Biochemist: The target is the Hpt domain-containing protein from Jannaschia seohaensis.

Target sequence: MRAVLEIFRIEADQVIRAIETPLDDEGHAKAIHFLRSGALNLGLTSFAGQTEDLANIPREGRAKCGKILRQALDLSLSKIDLLNATA

Starting minibinder: SDEEVDALFNRVRRRLERYGPDKARFILGILYLFFGRAQYELSDVDDDEEFRRLFDRLADEFADRYIKDDEIREAVKRYAKYLKDAVRALQ

Here is the predicted structure of the unmutated complex.
């Protein structure tokens, strides 16, 4: 599981970089869908919700999503070890 | 449909049992990530022959990039190809 989480982090970073270009409506929606789907598969429900919050951001705000998404991803991955320890 | 995707991943999970529970879980996780990546990367490929070529190339490149263990890498390449029709159908 930890190795799969690391692969997701690498893949997600590439997609977040694409969001920062920024993407058009279709590209942004696809990028958000990828992030949300991967997050849900790995149990990162808070991160998945944050990706949904940014799905409908107007084009001029999309580049700023990258910093928000990186911070959210880093926080979610840090919490996964804590949740496993308390379960 | 979601039900068809669930059935597919259950069939793949059963085939992966021969690797033991830890390897099977890892391979399945990788295949799920690849499934999402393929949907993202190939969503605008109209030609079926081109889709099939690009899918196979993407599967090989994804496995080669992330998997060091030869057995696991070949399993990912092999079972990623089972996902091709499902990814196409979701377009």
């Amino acid at each position: 599981m930890r190795a799969v989480l690391e692969i997701f982090r690498i893949e997600a970073d590439q997609v977040i970089r694409a969001i920062e270009t920024p993407l058009d409506d279709e590209g942004h929606a696809k990028a958000i869908h990828f992030l949300r789907s991967g997050a849900l598969n790995l149990g990162l429900t808070s991160f998945a919700g944050q990706t949904e919050d940014l799905a409908n951001i107007p084009r001029e705000g999309r580049a700023k999503c990258g910093k928000i998404l990186r911070q959210a991803l880093d926080l979610s991955l840090s919490k996964i070890d804590l949740l496993n320890a308390t379960a | 449909s979601d039900e068809e995707v669930d059935a597919l991943f259950n069939r793949v999970r059963r085939r992966l049992e021969r690797y033991g529970p830890d390897k099977a879980r890892f391979i399945l996780g990788i295949l799920y990530l690849f499934f999402g990546r393929a949907q993202y990367e190939l969503s605008d490929v109209d030609d079926d022959e081109e889709f099939r070529r690009l899918f196979d190339r993407l599967a090989d490149e994804f496995a080669d990039r992330y998997i060091k263990d030869d057995e696991i890498r070949e399993a990912v390449k092999r079972y990623a190809k089972y996902l091709k029709d499902a990814v196409r159908a979701l377009q």

Structural biologist: All the structures and binding effects here are computed, not measured.

Biochemist: Would the Y40S variant bind better or worse than the starting design?

Structural biologist: Worse, by prediction. Y40, in the binder's second helix, rests against target V15, K30 and A31. With serine there is no reliable model of the complex, probably because so small a side chain cannot cover that patch.

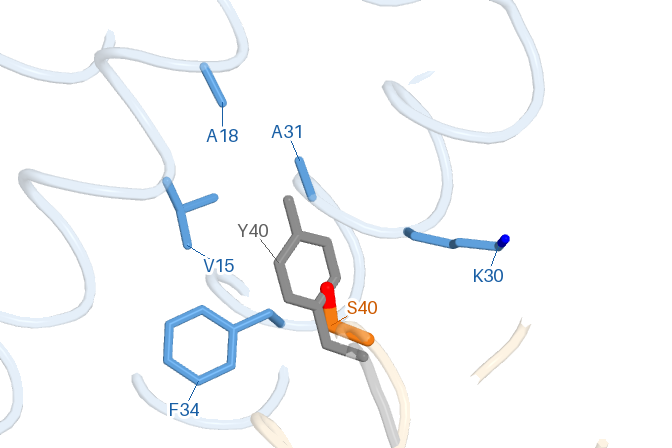
Y40S near target V15, K30 and A31, with the old side chain gray, the new one orange and target residues blue, as in all the close-ups. Only one of the repeated predictions is pictured each time, with dashes for its possible hydrogen bonds; the text follows the consensus of the predictions, so the two can differ.

Biochemist: Does Y66D improve the fit?

Structural biologist: No, predicted binding worsens sharply. Y66, in the third helix, lies against target I7, I10 and E11 and hydrogen-bonds to E11. The aspartate variant finds no convincing pose. It plausibly suffers from both losing the ring and bringing negative charge near E11.

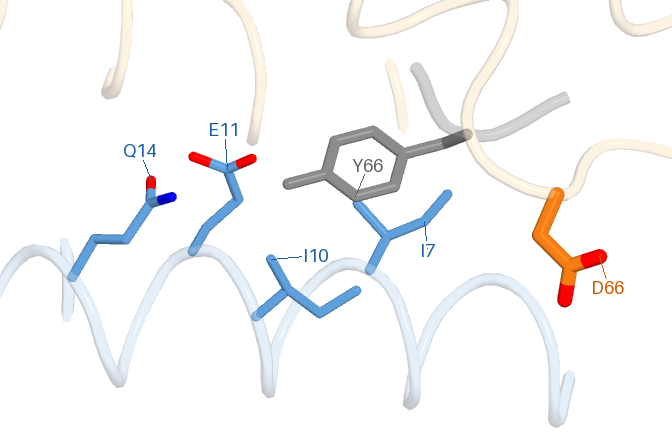
Y66D beside target I7, I10, E11 and Q14.

Biochemist: Does R15E make a better or a worse binder?

Structural biologist: A better one in the predictions, so we carry it forward. Neither side chain at this first-helix position keeps steady contact with the target, and binder I30 loosens its hold on target I7. The contacts don't explain the gain.

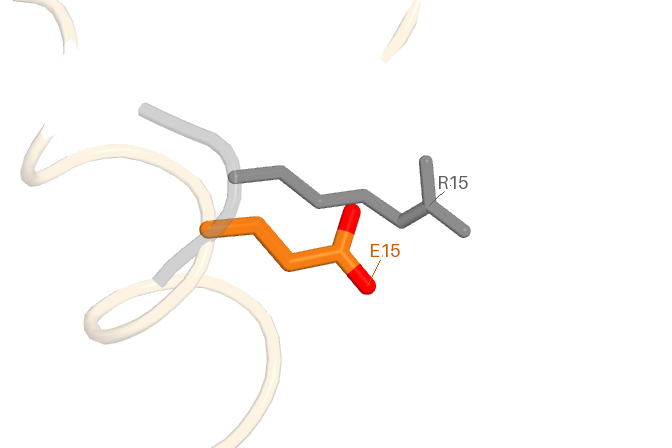
R15E, with no target residue near enough to draw.

Biochemist: How would R37Q compare with the best design so far?

Structural biologist: It is predicted to bind far worse. R37, in the second helix, lies against target E11 and forms a salt bridge with it. Neutral glutamine cannot supply that charge pairing, which may be why no dependable complex emerges.

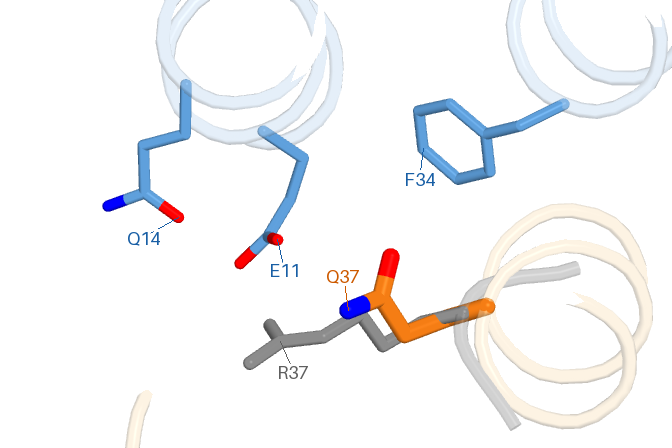
R37Q near target E11, Q14 and F34.

Biochemist: Does F26K/D44L improve the interface?

Structural biologist: No, modelled binding worsens. In the second helix, F26 covers target A3 and V4, which lysine only grazes. Loop residue D44 has no steady partner, and leucine just brushes target E26. Binder I30 regains its packing on I7. Losing the ring could hurt, but the two mutations can't be separated.

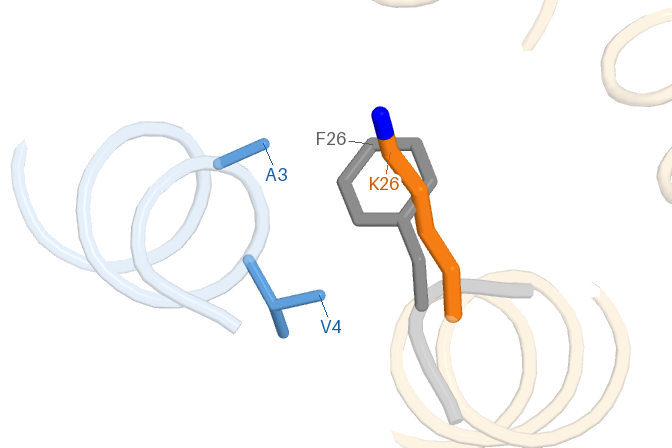
F26K beside target A3 and V4.

Biochemist: Is Y32I a better or a worse binder?

Structural biologist: Neither; it is predicted to be comparable, so tyrosine stays. Both side chains reach from the second helix to target N41, suggesting that this contact needs no aromatic ring.

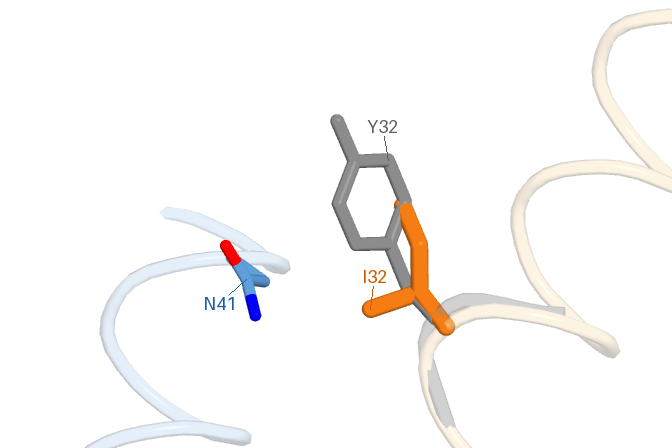
Y32I beside target N41.

Biochemist: Would Y40I/F62T bind better or worse?

Structural biologist: Far worse, computationally, with no trustworthy pose. In the best design so far, Y40 touches target F34 as well as V15, K30 and A31, while third-helix F62 leans on target E11. Shorter, branched side chains may leave gaps at both sites, though I can't apportion the loss.

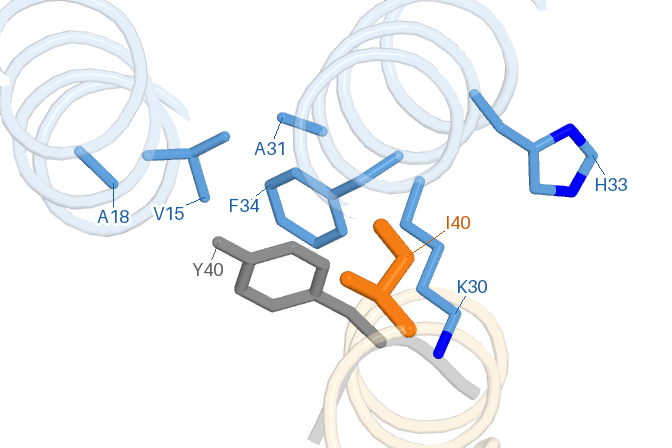
Y40I, laid onto the earlier design's pose, near target V15, K30, A31 and F34.

Biochemist: Does I30V/Y66M improve complementarity?

Structural biologist: No, expected binding falls steeply and the placement becomes uncertain. Second-helix I30 only skims target V4 and I7, and valine is shorter still. Methionine at 66 is hydrophobic but lacks tyrosine's ring and its hydroxyl for target E11. That seems the likelier culprit, although it isn't isolated here.

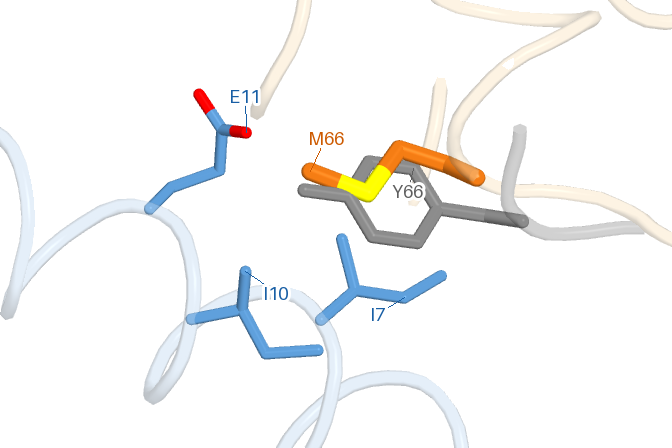
Y66M near target I7, I10 and E11.

Biochemist: Does Y66A give a better or a worse binder?

Structural biologist: A much worse one, by prediction, with no settled pose. A methyl group can hardly replace tyrosine's packing on target I7 and I10 or its bond to E11. Since alanine is neutral, repulsion probably isn't the whole story with Y66D.

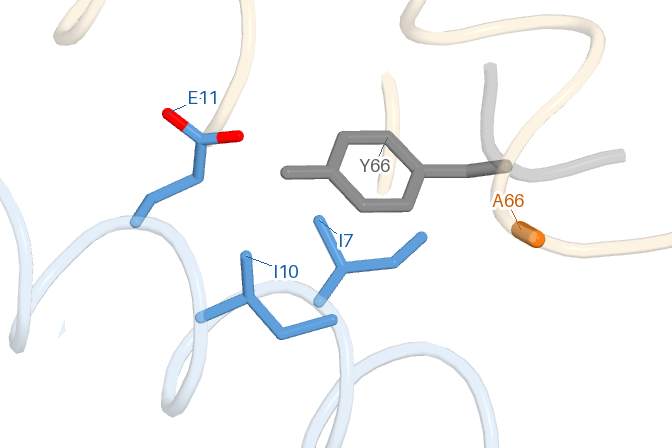
Y66A near target I7, I10 and E11.

Biochemist: Would L33W bind more or less tightly?

Structural biologist: Much less tightly, the predictions say. L33, in the second helix, nestles among target V4, I7 and F8. Tryptophan yields no credible complex, presumably because it is too bulky for that hydrophobic site.

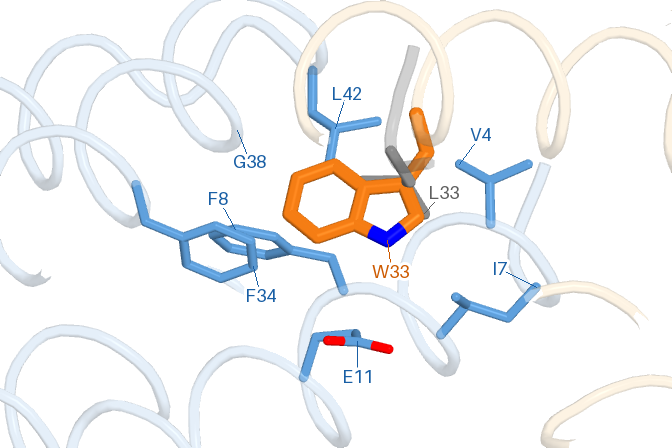
L33W among target V4, I7, F8 and their neighbours.

Biochemist: Does S43E improve the fit?

Structural biologist: No, predicted binding drops sharply. Loop residue S43 both touches and hydrogen-bonds to target K30. Glutamate keeps the touch but loses the bond, and forms no salt bridge despite its opposite charge. The geometry seems to suit a short hydroxyl side chain.

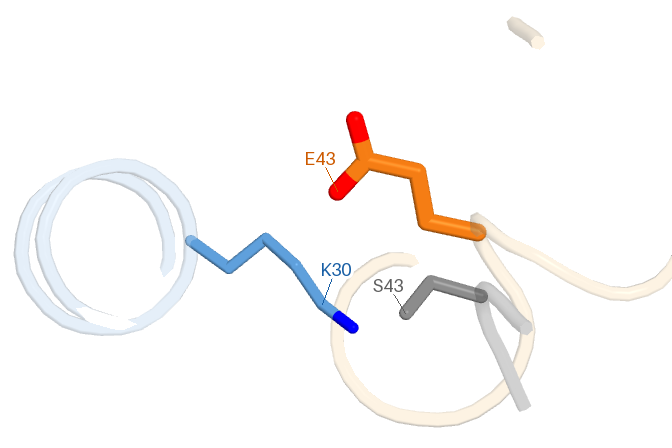
S43E beside target K30.

Biochemist: Does Y66F make the binder better or worse?

Structural biologist: Far worse in the models, which no longer place it with confidence. Phenylalanine keeps the ring that meets target I7 and I10 and removes only the hydroxyl. That points to the hydrogen bond with target E11 as a key part of tyrosine's contribution.

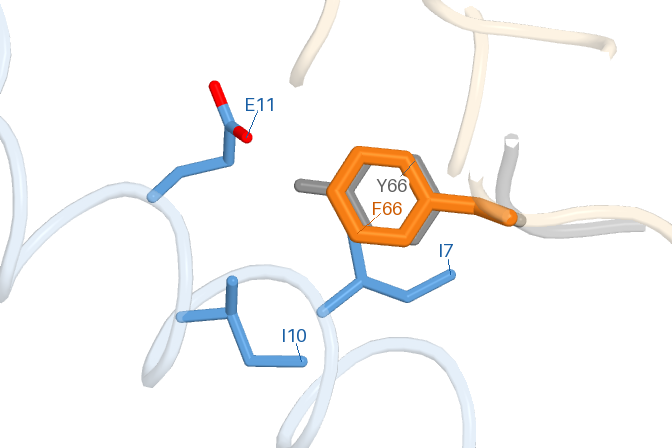
Y66F near target I7, I10 and E11.

Biochemist: Would S43N bind better or worse than the best design so far?

Structural biologist: Worse, by prediction, though less severely than S43E. Asparagine also touches target K30 without serine's hydrogen bond, and binder Y40 loses contact with target F34. Being polar is apparently not enough here.

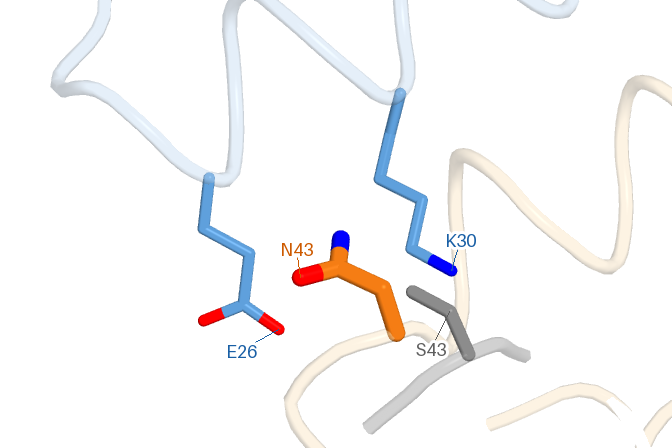
S43N near target E26 and K30.

Biochemist: Does S43G/Y66K improve the interface?

Structural biologist: No, computed binding is much poorer, with no reliable pose. The pair removes the hydroxyl groups that bond to target K30 and E11. Lysine could in principle pair with E11, but it doesn't rescue this variant. Either mutation might be responsible.

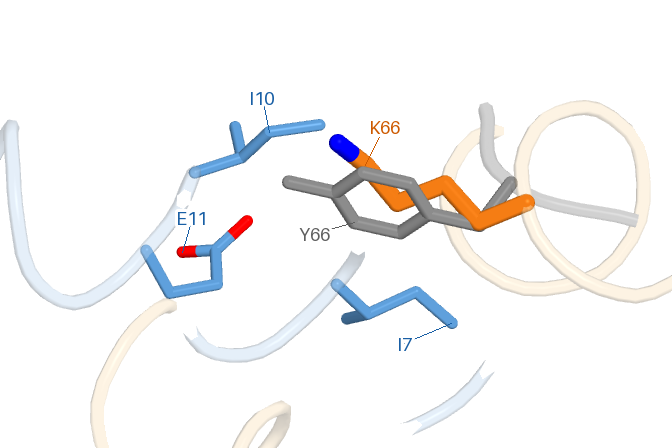
Y66K near target I7, I10 and E11.

Biochemist: Is Q39E a better or a worse binder?

Structural biologist: A far better predicted binder, and it joins R15E in the best design so far. This second-helix residue only grazes target H33, whether glutamine or glutamate. A carboxylate could be a better partner for histidine, but such light contact doesn't account for so large a gain.

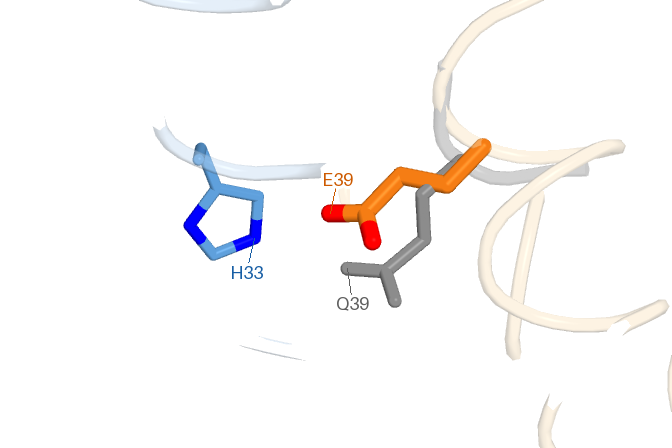
Q39E beside target H33.

Biochemist: Would Y40F bind better or worse?

Structural biologist: Worse, as modelled. The ring keeps target V15, K30 and A31 and picks up A18 and L23, but leaves F34. Binder R37 trades its packing on E11 for contact with V15 and a hydrogen bond to Q14. Binder S43 loses its bond to K30, while D44 is no longer close to the like-charged target E26. Tyrosine's hydroxyl may help keep this region in register.

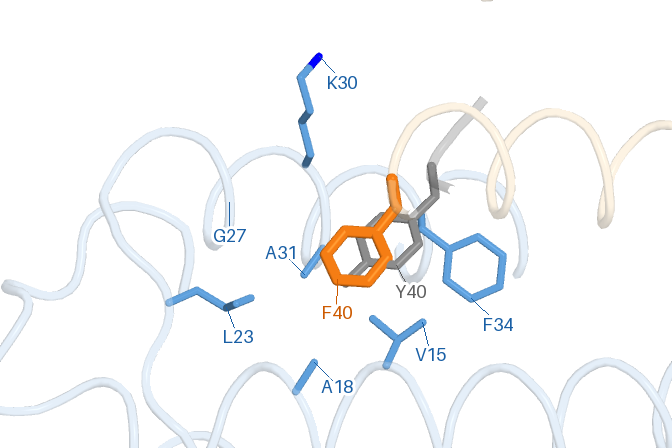
Y40F among target V15, A18, L23, K30, A31 and F34.

Biochemist: Does F26L/Y32R improve complementarity?

Structural biologist: Yes, predicted binding improves, and both mutations are kept. Leucine has only slight contact with target A3 and V4, arginine takes over tyrosine's place against N41, and binder I30 packs on I7 again. Neither mutation can take the credit alone, and that I30 contact also returns in F26K/D44L, so it is no sure explanation.

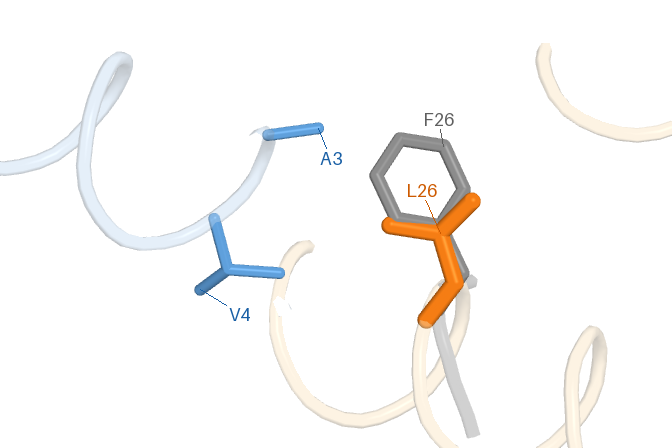
F26L beside target A3 and V4.

Biochemist: Does R37H/Y66G give a better or a worse binder?

Structural biologist: A far worse one by prediction, without a dependable pose. Histidine is shorter than arginine and mostly neutral, and glycine has no side chain. Together they give up the salt bridge and hydrogen bond to target E11, plus the cover over I7 and I10. The result fits the earlier losses at each position.

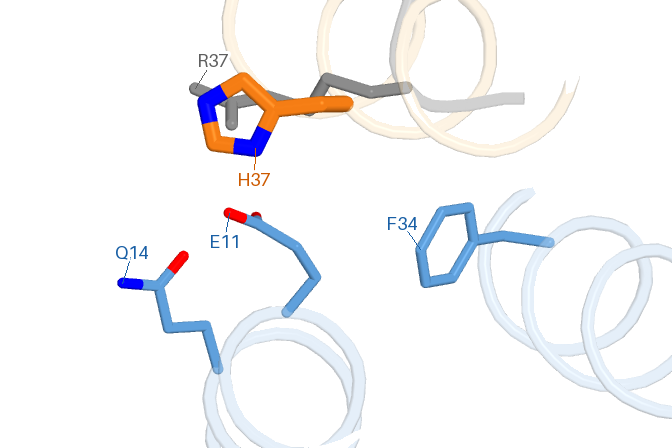
R37H near target E11, Q14 and F34.

Biochemist: Would L26T bind better or worse?

Structural biologist: Neither; predicted binding is about the same, so leucine stays. Leucine skims target A3 and V4, and threonine skims M1 and V4. Such a light contact seems to tolerate a small polar side chain.

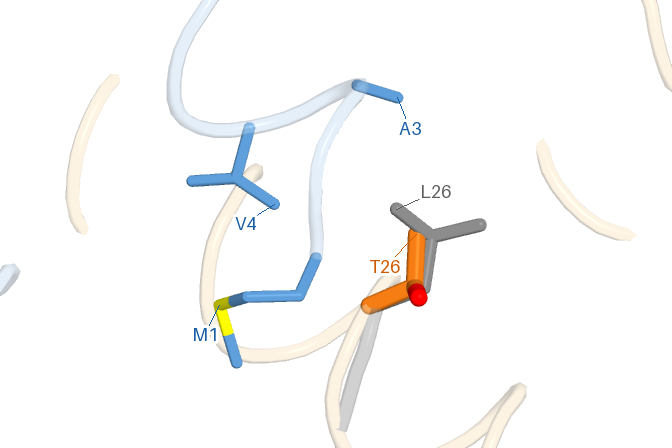
L26T near target M1, A3 and V4.

Biochemist: Which design is best overall?

Structural biologist: The one carrying R15E/F26L/Y32R/Q39E. It is predicted to bind far better than the starting design, with a confidently modelled interface.

Final sequence: SDEEVDALFNRVRRELERYGPDKARLILGILRLFFGRAEYELSDVDDDEEFRRLFDRLADEFADRYIKDDEIREAVKRYAKYLKDAVRALQ

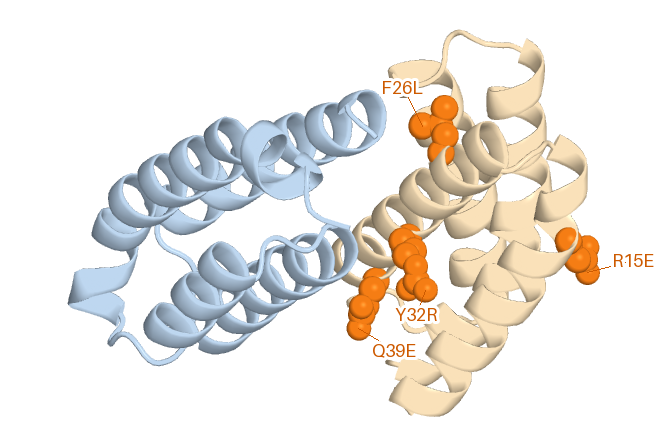
The whole final complex, with the target pale blue, the binder pale orange and side chains that differ from the start as orange spheres.

Biochemist: What does this target want from a binder?

Structural biologist: The predictions favor surrounding target E11 with a salt bridge from binder R37, a hydrogen bond from Y66 and packing from F62, although F62 is never changed alone. Along the same target helix, they favor leucine at binder position 33 against V4, I7 and F8, with I30 and the Y66 ring covering I7.

On the other side, they favor tyrosine at binder position 40 across target V15, K30, A31 and F34, and serine at 43 bonded to K30. Glutamate is preferred at 39, and in the final model it hydrogen-bonds to target H33. Binder D44 forms a salt bridge with K30 there, despite lying near target E26. Binder positions 26 and 32 look more permissive, with leucine and arginine favored as a pair, and glutamate at 15 helps for reasons the contacts don't reveal.

The predictions argue against removing the charge at 37, putting a bulky ring at 33, lengthening the side chain at 43, or replacing either Y40 or Y66, even with phenylalanine.